Researcher: The target is a DUF2384 domain-containing protein from an Actinomycetes bacterium.

Target sequence: MVRKGQVVSARTAAAVSKAALRASEYLGLKQKEFAQIVGVSPTKVSHLWAADYQLNSSIKSERENSILFIRLFKSLDAVLSDKEAARVWLRGENTALGDSPFNLIQSIEGLVHVVNYLESQQRQMDQ

Starting nanobody, numbered sequentially: QVQLQESGGGLVQAGDSLRLSCTTSGSTSRIISVGWFRQAPGEEREFGASITGSRKTNYADSVKGRFTISRDNAKNTVYLQMNSLKAEDTAVYYCAASHDISLRDIEGYDYWGQGTQVTVSS

In silico complex, binder last:
Amino acid sequence: MVRKGQVVSARTAAAVSKAALRASEYLGLKQKEFAQIVGVSPTKVSHLWAADYQLNSSIKSERENSILFIRLFKSLDAVLSDKEAARVWLRGENTALGDSPFNLIQSIEGLVHVVNYLESQQRQMDQ
Amino acid sequence: QVQLQESGGGLVQAGDSLRLSCTTSGSTSRIISVGWFRQAPGEEREFGASITGSRKTNYADSVKGRFTISRDNAKNTVYLQMNSLKAEDTAVYYCAASHDISLRDIEGYDYWGQGTQVTVSS
């Protein structure tokens, strides 16, 4: 049984999935890395690329993690506007964060931390 | 390891222009931004301007409209064009480079040059 307010329209779920996949490809993530970040099981990840499965459809954690991941990408792109720089930043050791952003985003706590960091830096630019 | 080398400092009169250069060398593939900071006598080092590889720029309010930061990627060189110089612009100017997206924050810069003196006489 699906509770009212927890059901996301098929159009919205498709848009989230498409945005998350585009962000993953832009950042050079392997399917397994993407699956870990958004919390999709390995057996489901190939279905996502085949459009047989949609993020943000029935599992709240997948929806929330995918939205956070999309926010990460959008903020990083707003700051850098440079695909290669974004890929380098994501994987490099980061003194302010205490670990590489790539390692941090493997957990929900780290993903939130990195998103907050990026959005804070973006706000300094938008002044 | 990254090395930064500033040049172009000197003594000028108020109203004059001056262009500083910062050449980066070494392991530069992980440099995300290059910035200019300055330190007047008796003051703390402060942000002036910064530029990313994609040429996104940031300026301190005190220099906005008068200073222009630019880069020549083929020469690994970042320039600071300083126009309409004032006595208050007198400082040691430092080039700095960062592995991070901390474009304005001094603590986010990993490598520093030795500095070049700019003196603006009235």

Modeller: All structures and outcomes here are computed predictions, not experimental measurements.

Researcher: What comes of swapping the binder's Lys56 to Ile, in CDR2?

Modeller: Predicted affinity is about the same, so the starting design remains the baseline. Lysine hydrogen-bonds to the target's Ala78 backbone and Ser81, and lies against Val79, Leu80 and Met125. Isoleucine only touches Leu80 and Ser81, while binder Leu103 gains contact with target Val79. Nonpolar packing may offset the lost bonds.

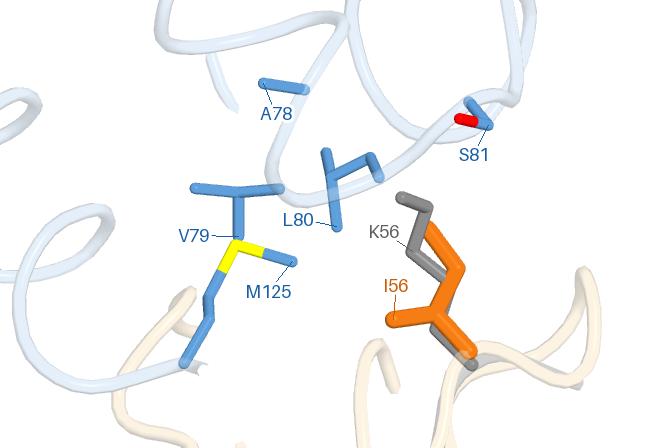
Lys56 to Ile, with the old side chain gray, the new one orange, and target residues including Ala78, Leu80 and Ser81 blue. Each close-up shows one of several predicted models, with close polar atoms joined by dashes; some don't hold up in repeat predictions, and the text doesn't count them.

Researcher: What about Lys56 to Phe together with Leu103 to Met, in CDR3?

Modeller: Predicted affinity decreases sharply, and the binder cannot be placed reliably. The pair removes lysine's hydrogen bonds and alters the side chain resting on target Met125, but their effects cannot be separated.

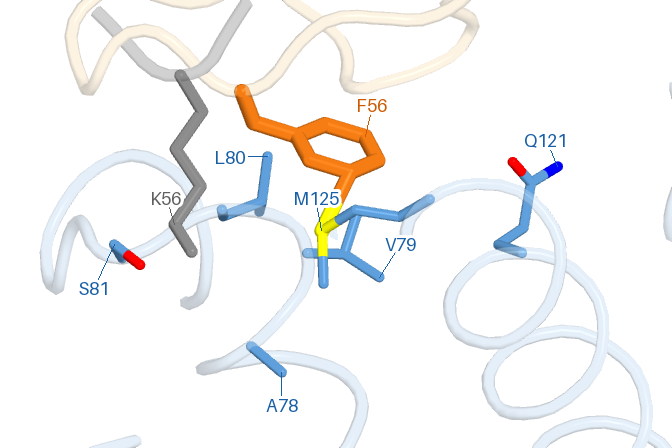
Lys56 to Phe, with target Ala78, Val79, Ser81 and Met125.

Researcher: And Arg30 to Ser, in CDR1?

Modeller: There is a large decrease in predicted affinity. Arginine rests against target Val88, which serine may be too short to reach, though no dependable structure emerges to confirm that.

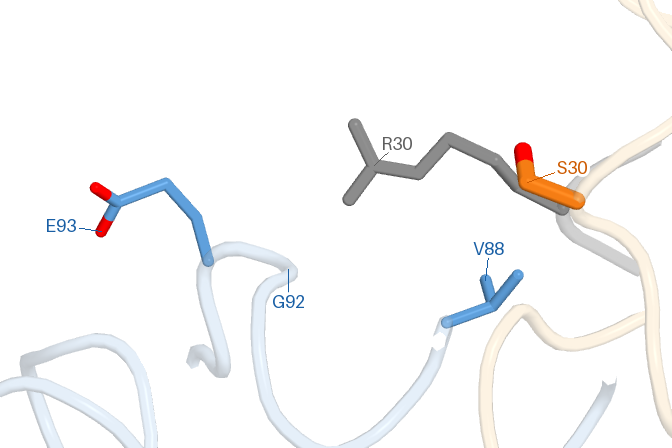
Arg30 to Ser, with target Val88, Gly92 and Glu93.

Researcher: How do Ser54 to Arg and Lys56 to Thr fare together in CDR2?

Modeller: Predicted affinity increases, and both swaps enter the baseline. Position 54 trades a hydrogen bond to the target's Leu80 backbone for a salt bridge, a backbone hydrogen bond and packing with Asp82. Thr56 bonds to the target backbone at Val79 instead of Ala78. Pairing opposite charges plausibly helps, though neither swap is isolated. The gain comes despite binder Ile101 losing target Leu118, and binder Ser102 its bond to target Tyr117.

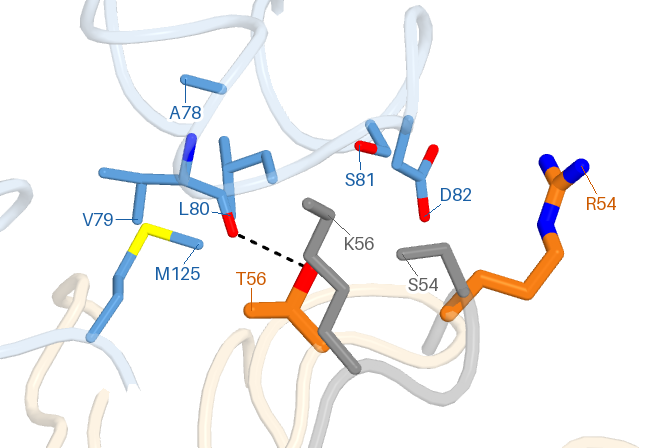
Ser54 to Arg and Lys56 to Thr, with target Ala78 through Asp82.

Researcher: What follows from Asn58 to Val in CDR2 with Arg104 to His in CDR3?

Modeller: Predicted affinity decreases steeply, with no trustworthy placement. In the baseline, Asn58 and Arg104 hydrogen-bond to the target backbone at Asp126 and Gln124, respectively. Valine's side chain cannot form such a bond and histidine has less reach, so either could be responsible.

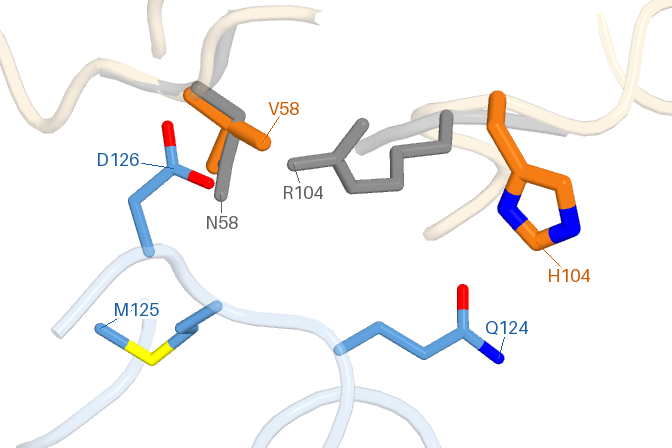
Asn58 to Val and Arg104 to His, with target Gln124, Met125 and Asp126.

Researcher: Suppose CDR3 takes Ile101 to Leu and Leu103 to Tyr.

Modeller: That decreases predicted affinity. Ile101 sits against target Val79, Leu80, Tyr117 and Gln121; leucine adds Leu76 and Trp89 but loses Tyr117. Tyr103 keeps target Met125 and adds Gln124. Touching more residues need not mean fitting better.

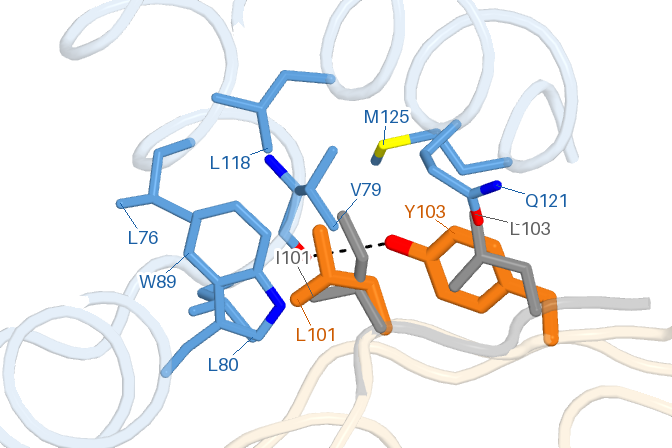
Ile101 to Leu and Leu103 to Tyr, with target Leu76, Val79, Trp89 and Met125.

Researcher: What does Gly53 to Ala do in CDR2?

Modeller: Predicted affinity decreases greatly. Glycine only grazes target Leu80, Asp82 and Ala85, and the variant's position is uncertain. There may be no room for a methyl group, or the loop may need glycine's backbone flexibility.

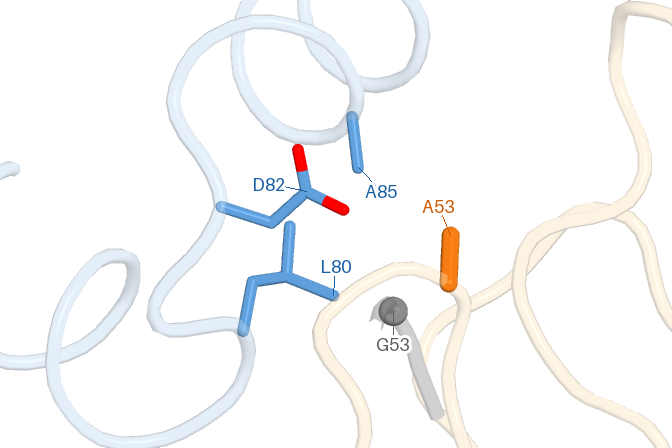
Gly53 to Ala, with target Leu80, Asp82 and Ala85.

Researcher: How about Ile101 to Tyr?

Modeller: This round brings a large decrease in predicted affinity and no reliable complex. Isoleucine occupies a largely nonpolar patch around target Val79 and Leu80, where tyrosine's ring and hydroxyl probably fit poorly.

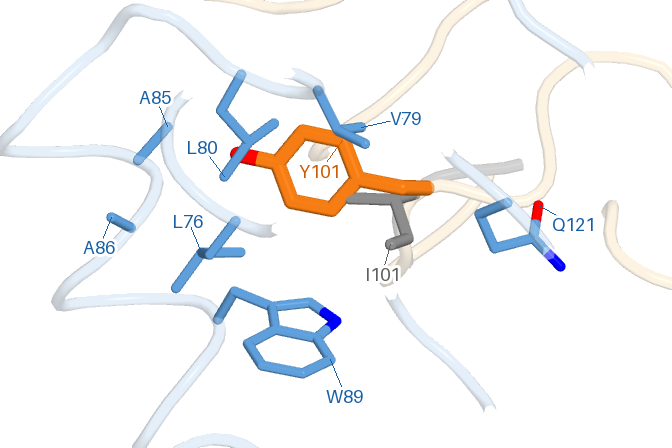
Ile101 to Tyr, with target Val79, Leu80, Trp89 and Gln121.

Researcher: And Gly53 to Glu?

Modeller: Predicted affinity decreases sharply, leaving the binding arrangement unresolved. Glutamate could repel target Asp82, but uncharged alanine also does badly, so crowding or backbone strain better explains both rounds.

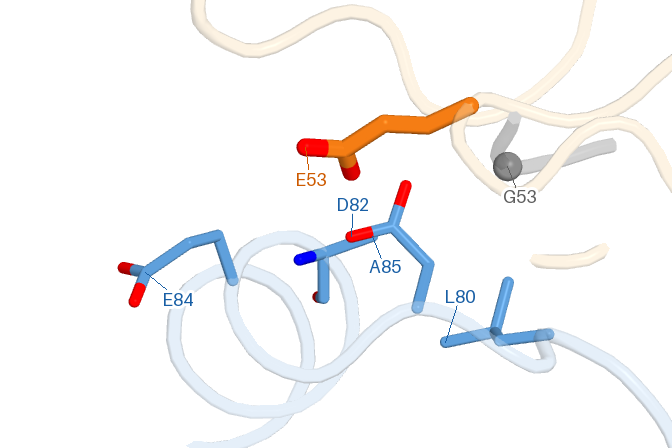
Gly53 to Glu, with target Leu80, Asp82, Glu84 and Ala85.

Researcher: What happens with Asn58 to His plus Ile101 to Met?

Modeller: Together they decrease predicted affinity. Histidine touches target Met125 but lacks asparagine's bond to Asp126. Methionine gains target Trp89 and Leu118 while losing Tyr117, and binder Thr56 stops packing against target Val79. Leucine at 101 also loses Tyr117, a suggestive parallel, though both rounds include a second swap.

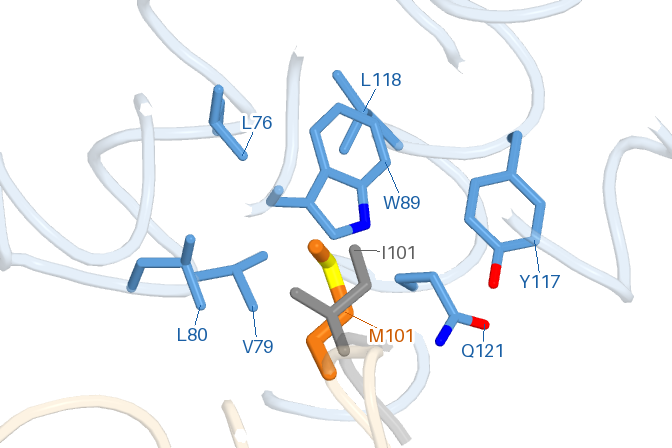
Ile101 to Met, with target Trp89, Tyr117, Leu118 and Gln121.

Researcher: What about Leu103 to Phe alone?

Modeller: The decrease in predicted affinity is large, and no convincing placement emerges. Leucine leans on target Met125; a rigid aromatic ring may be too bulky there.

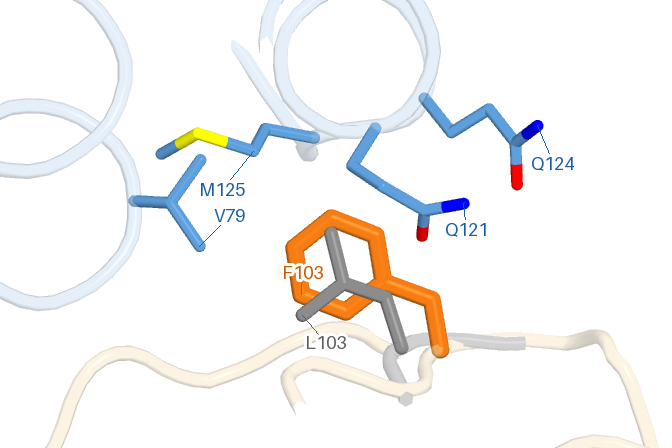
Leu103 to Phe, with target Val79, Gln121, Gln124 and Met125.

Researcher: And Asp100 to Tyr, also in CDR3?

Modeller: Predicted affinity decreases heavily, without a dependable structure. Aspartate hydrogen-bonds to target Trp89, Asn94 and Tyr117. Its compact carboxylate can accept bonds from several directions, which tyrosine is unlikely to reproduce.

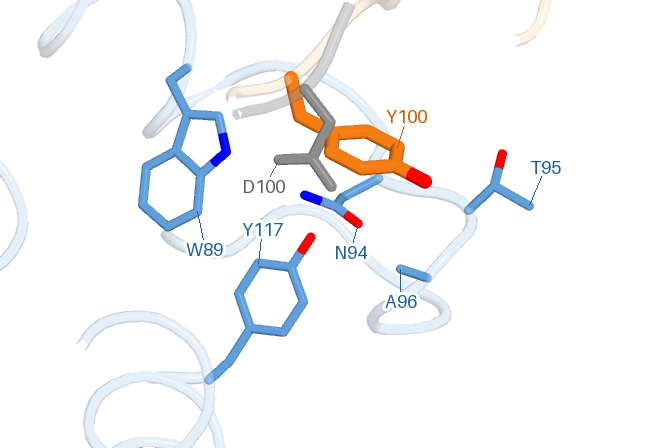
Asp100 to Tyr, with target Trp89, Asn94 and Tyr117.

Researcher: How does Ile32 to Glu in CDR1 fare alongside Asp100 to Glu?

Modeller: The pair greatly decreases predicted affinity and leaves the complex uncertain. Ile32 brushes target Leu80, Ala85, Val88 and Trp89, nonpolar surroundings for a new charge. Glu100 keeps its charge but may overshoot aspartate's partners. Either could account for the loss.

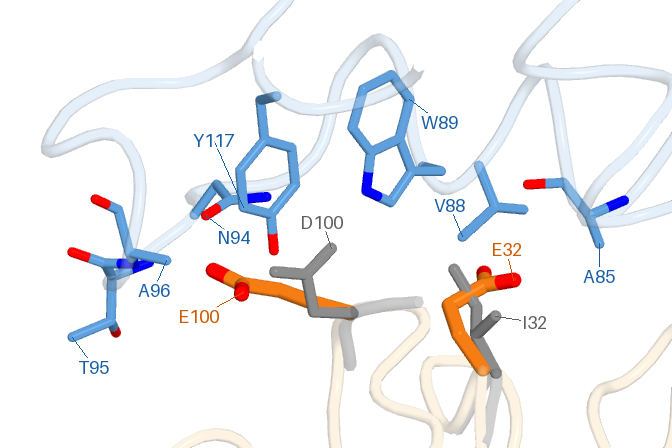
Ile32 to Glu and Asp100 to Glu, with target Val88, Trp89, Asn94 and Tyr117.

Researcher: What does Leu103 to Gly give?

Modeller: An increase in predicted affinity, making this the baseline. Glycine gives up target Met125 and has no lasting contact. Elsewhere, binder Arg54 gains a backbone-to-backbone bond with target Leu80 and packs against Ser81 instead of Asp82, while binder Asn58 reaches Met125. The binder's Thr56 and Ile101 lose packing with target Val79 and Leu80, respectively. Removing bulk may let CDR2 settle differently, consistent with phenylalanine's poor showing.

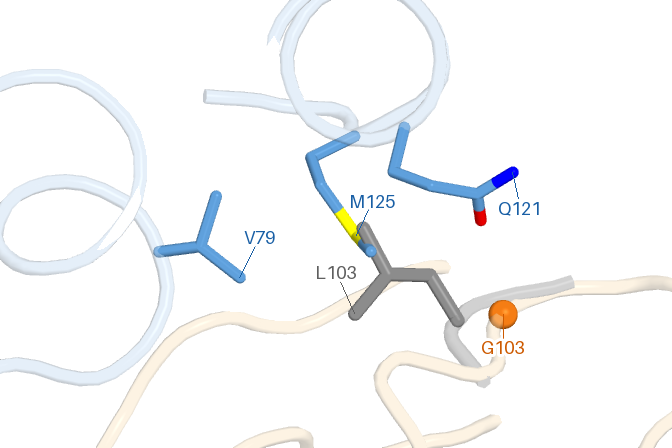
Leu103 to Gly, with target Val79, Gln121 and Met125.

Researcher: And Thr52 to Val, in CDR2?

Modeller: Predicted affinity increases, and the swap is carried forward. Threonine only skims target Val79, Leu80 and Met125, whereas valine packs against Met125. Replacing a hydroxyl with a methyl at similar size probably suits these nonpolar neighbors. The binder's framework Lys64 also gains a salt bridge with target Asp126, and its Ile101 regains target Leu80.

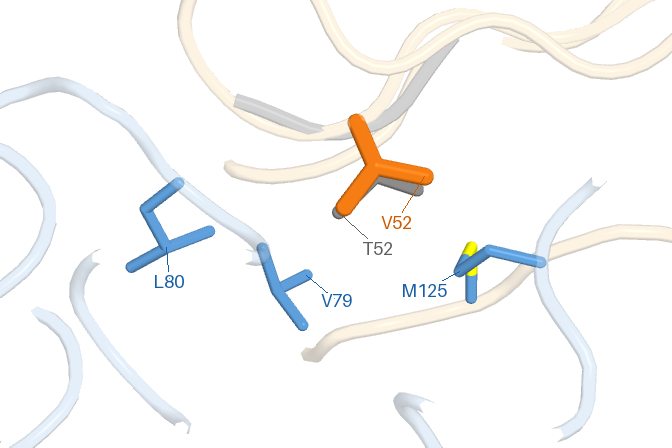
Thr52 to Val, with target Val79, Leu80 and Met125.

Researcher: What about Tyr59 to Arg, in the same loop?

Modeller: Predicted affinity holds roughly steady, so the baseline keeps tyrosine. Both residues bond to target Asp126 through their own backbone, which may explain the tolerance. Binder Lys64 loses its salt bridge with little apparent net cost.

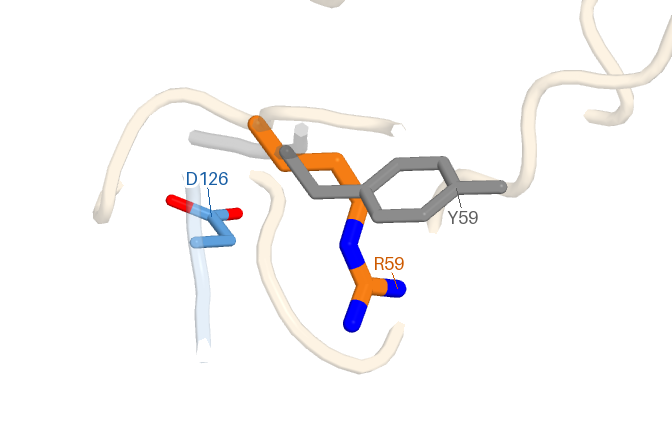
Tyr59 to Arg, with target Asp126.

Researcher: What comes of Thr56 to Arg with Asp100 to Gly?

Modeller: Predicted affinity decreases steeply. Arg56 bonds to the target backbone at Ala78 instead of Val79, and Gly100 loses the bonds to target Trp89, Asn94 and Tyr117. Binder Arg54 trades its bonds to target Leu80 and Ser81 for a salt bridge with Asp82. New bonds from binder Ile101 and Asp110 to target Tyr117 and Thr95 do not compensate. Losing aspartate's network is a likely cause, though not isolated.

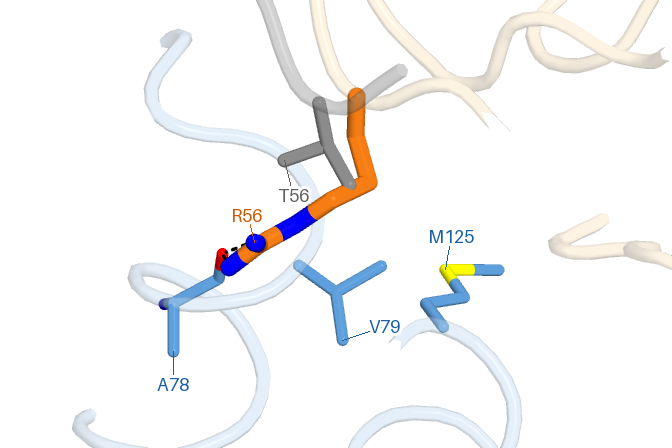
Thr56 to Arg, with target Ala78, Val79 and Met125.

Researcher: And Val52 to Met?

Modeller: That swap decreases predicted affinity. Methionine keeps target Met125 and adds Val79, and binder Ile32 gains target Leu80 and Val88. However, binder Arg54 bonds to target Asp82 instead of Leu80 and Ser81, and binder Arg55 leaves Ser81. The longer side chain may displace CDR2.

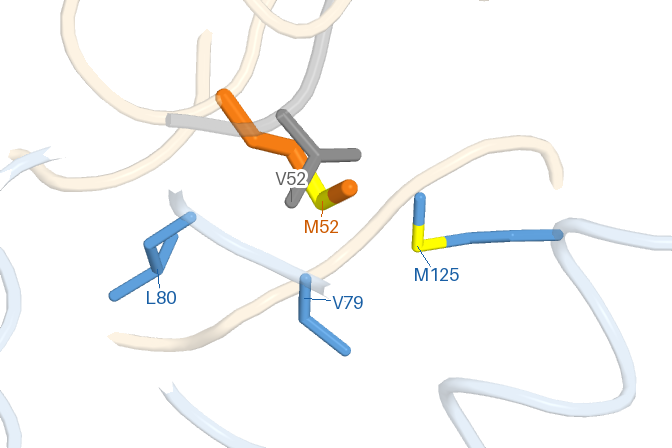
Val52 to Met, with target Val79, Leu80 and Met125.

Researcher: Which design is best overall?

Modeller: The one carrying Thr52 to Val, Ser54 to Arg, Lys56 to Thr and Leu103 to Gly. It has a confidently modelled interface and a large increase in predicted affinity over the start.

Its sequence: QVQLQESGGGLVQAGDSLRLSCTTSGSTSRIISVGWFRQAPGEEREFGASIVGRRTTNYADSVKGRFTISRDNAKNTVYLQMNSLKAEDTAVYYCAASHDISGRDIEGYDYWGQGTQVTVSS

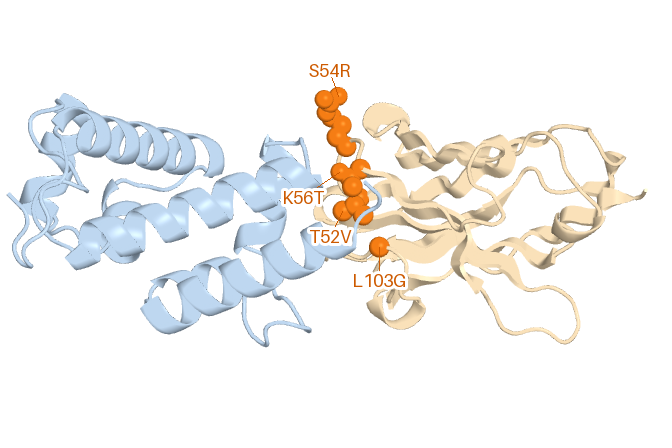
The final complex, with the target pale blue, the binder pale orange and side chains that differ from the start as orange spheres.

Researcher: What does this target want from a binder?

Modeller: In CDR3, the predictions favor Asp100 bonding to target Trp89, Asn94 and Tyr117, a branched, nonpolar Ile101 against target Val79, Leu80 and Trp89, and minimal bulk at 103. In CDR1, they favor a long Arg30 against target Val88 and probably a nonpolar residue at 32.

In CDR2, they favor a compact, nonpolar Val52 against target Met125, glycine at 53, and Arg54, Thr56 and Asn58 bonding to the target backbone at Val79 through Ser81 and at Asp126, although those three residues are supported only by paired swaps.

They disfavor adding a side chain at 53, lengthening 52, placing aromatic rings at 101 or 103, and disturbing Asp100. Extra contacts are a poor guide when they displace existing hydrogen bonds.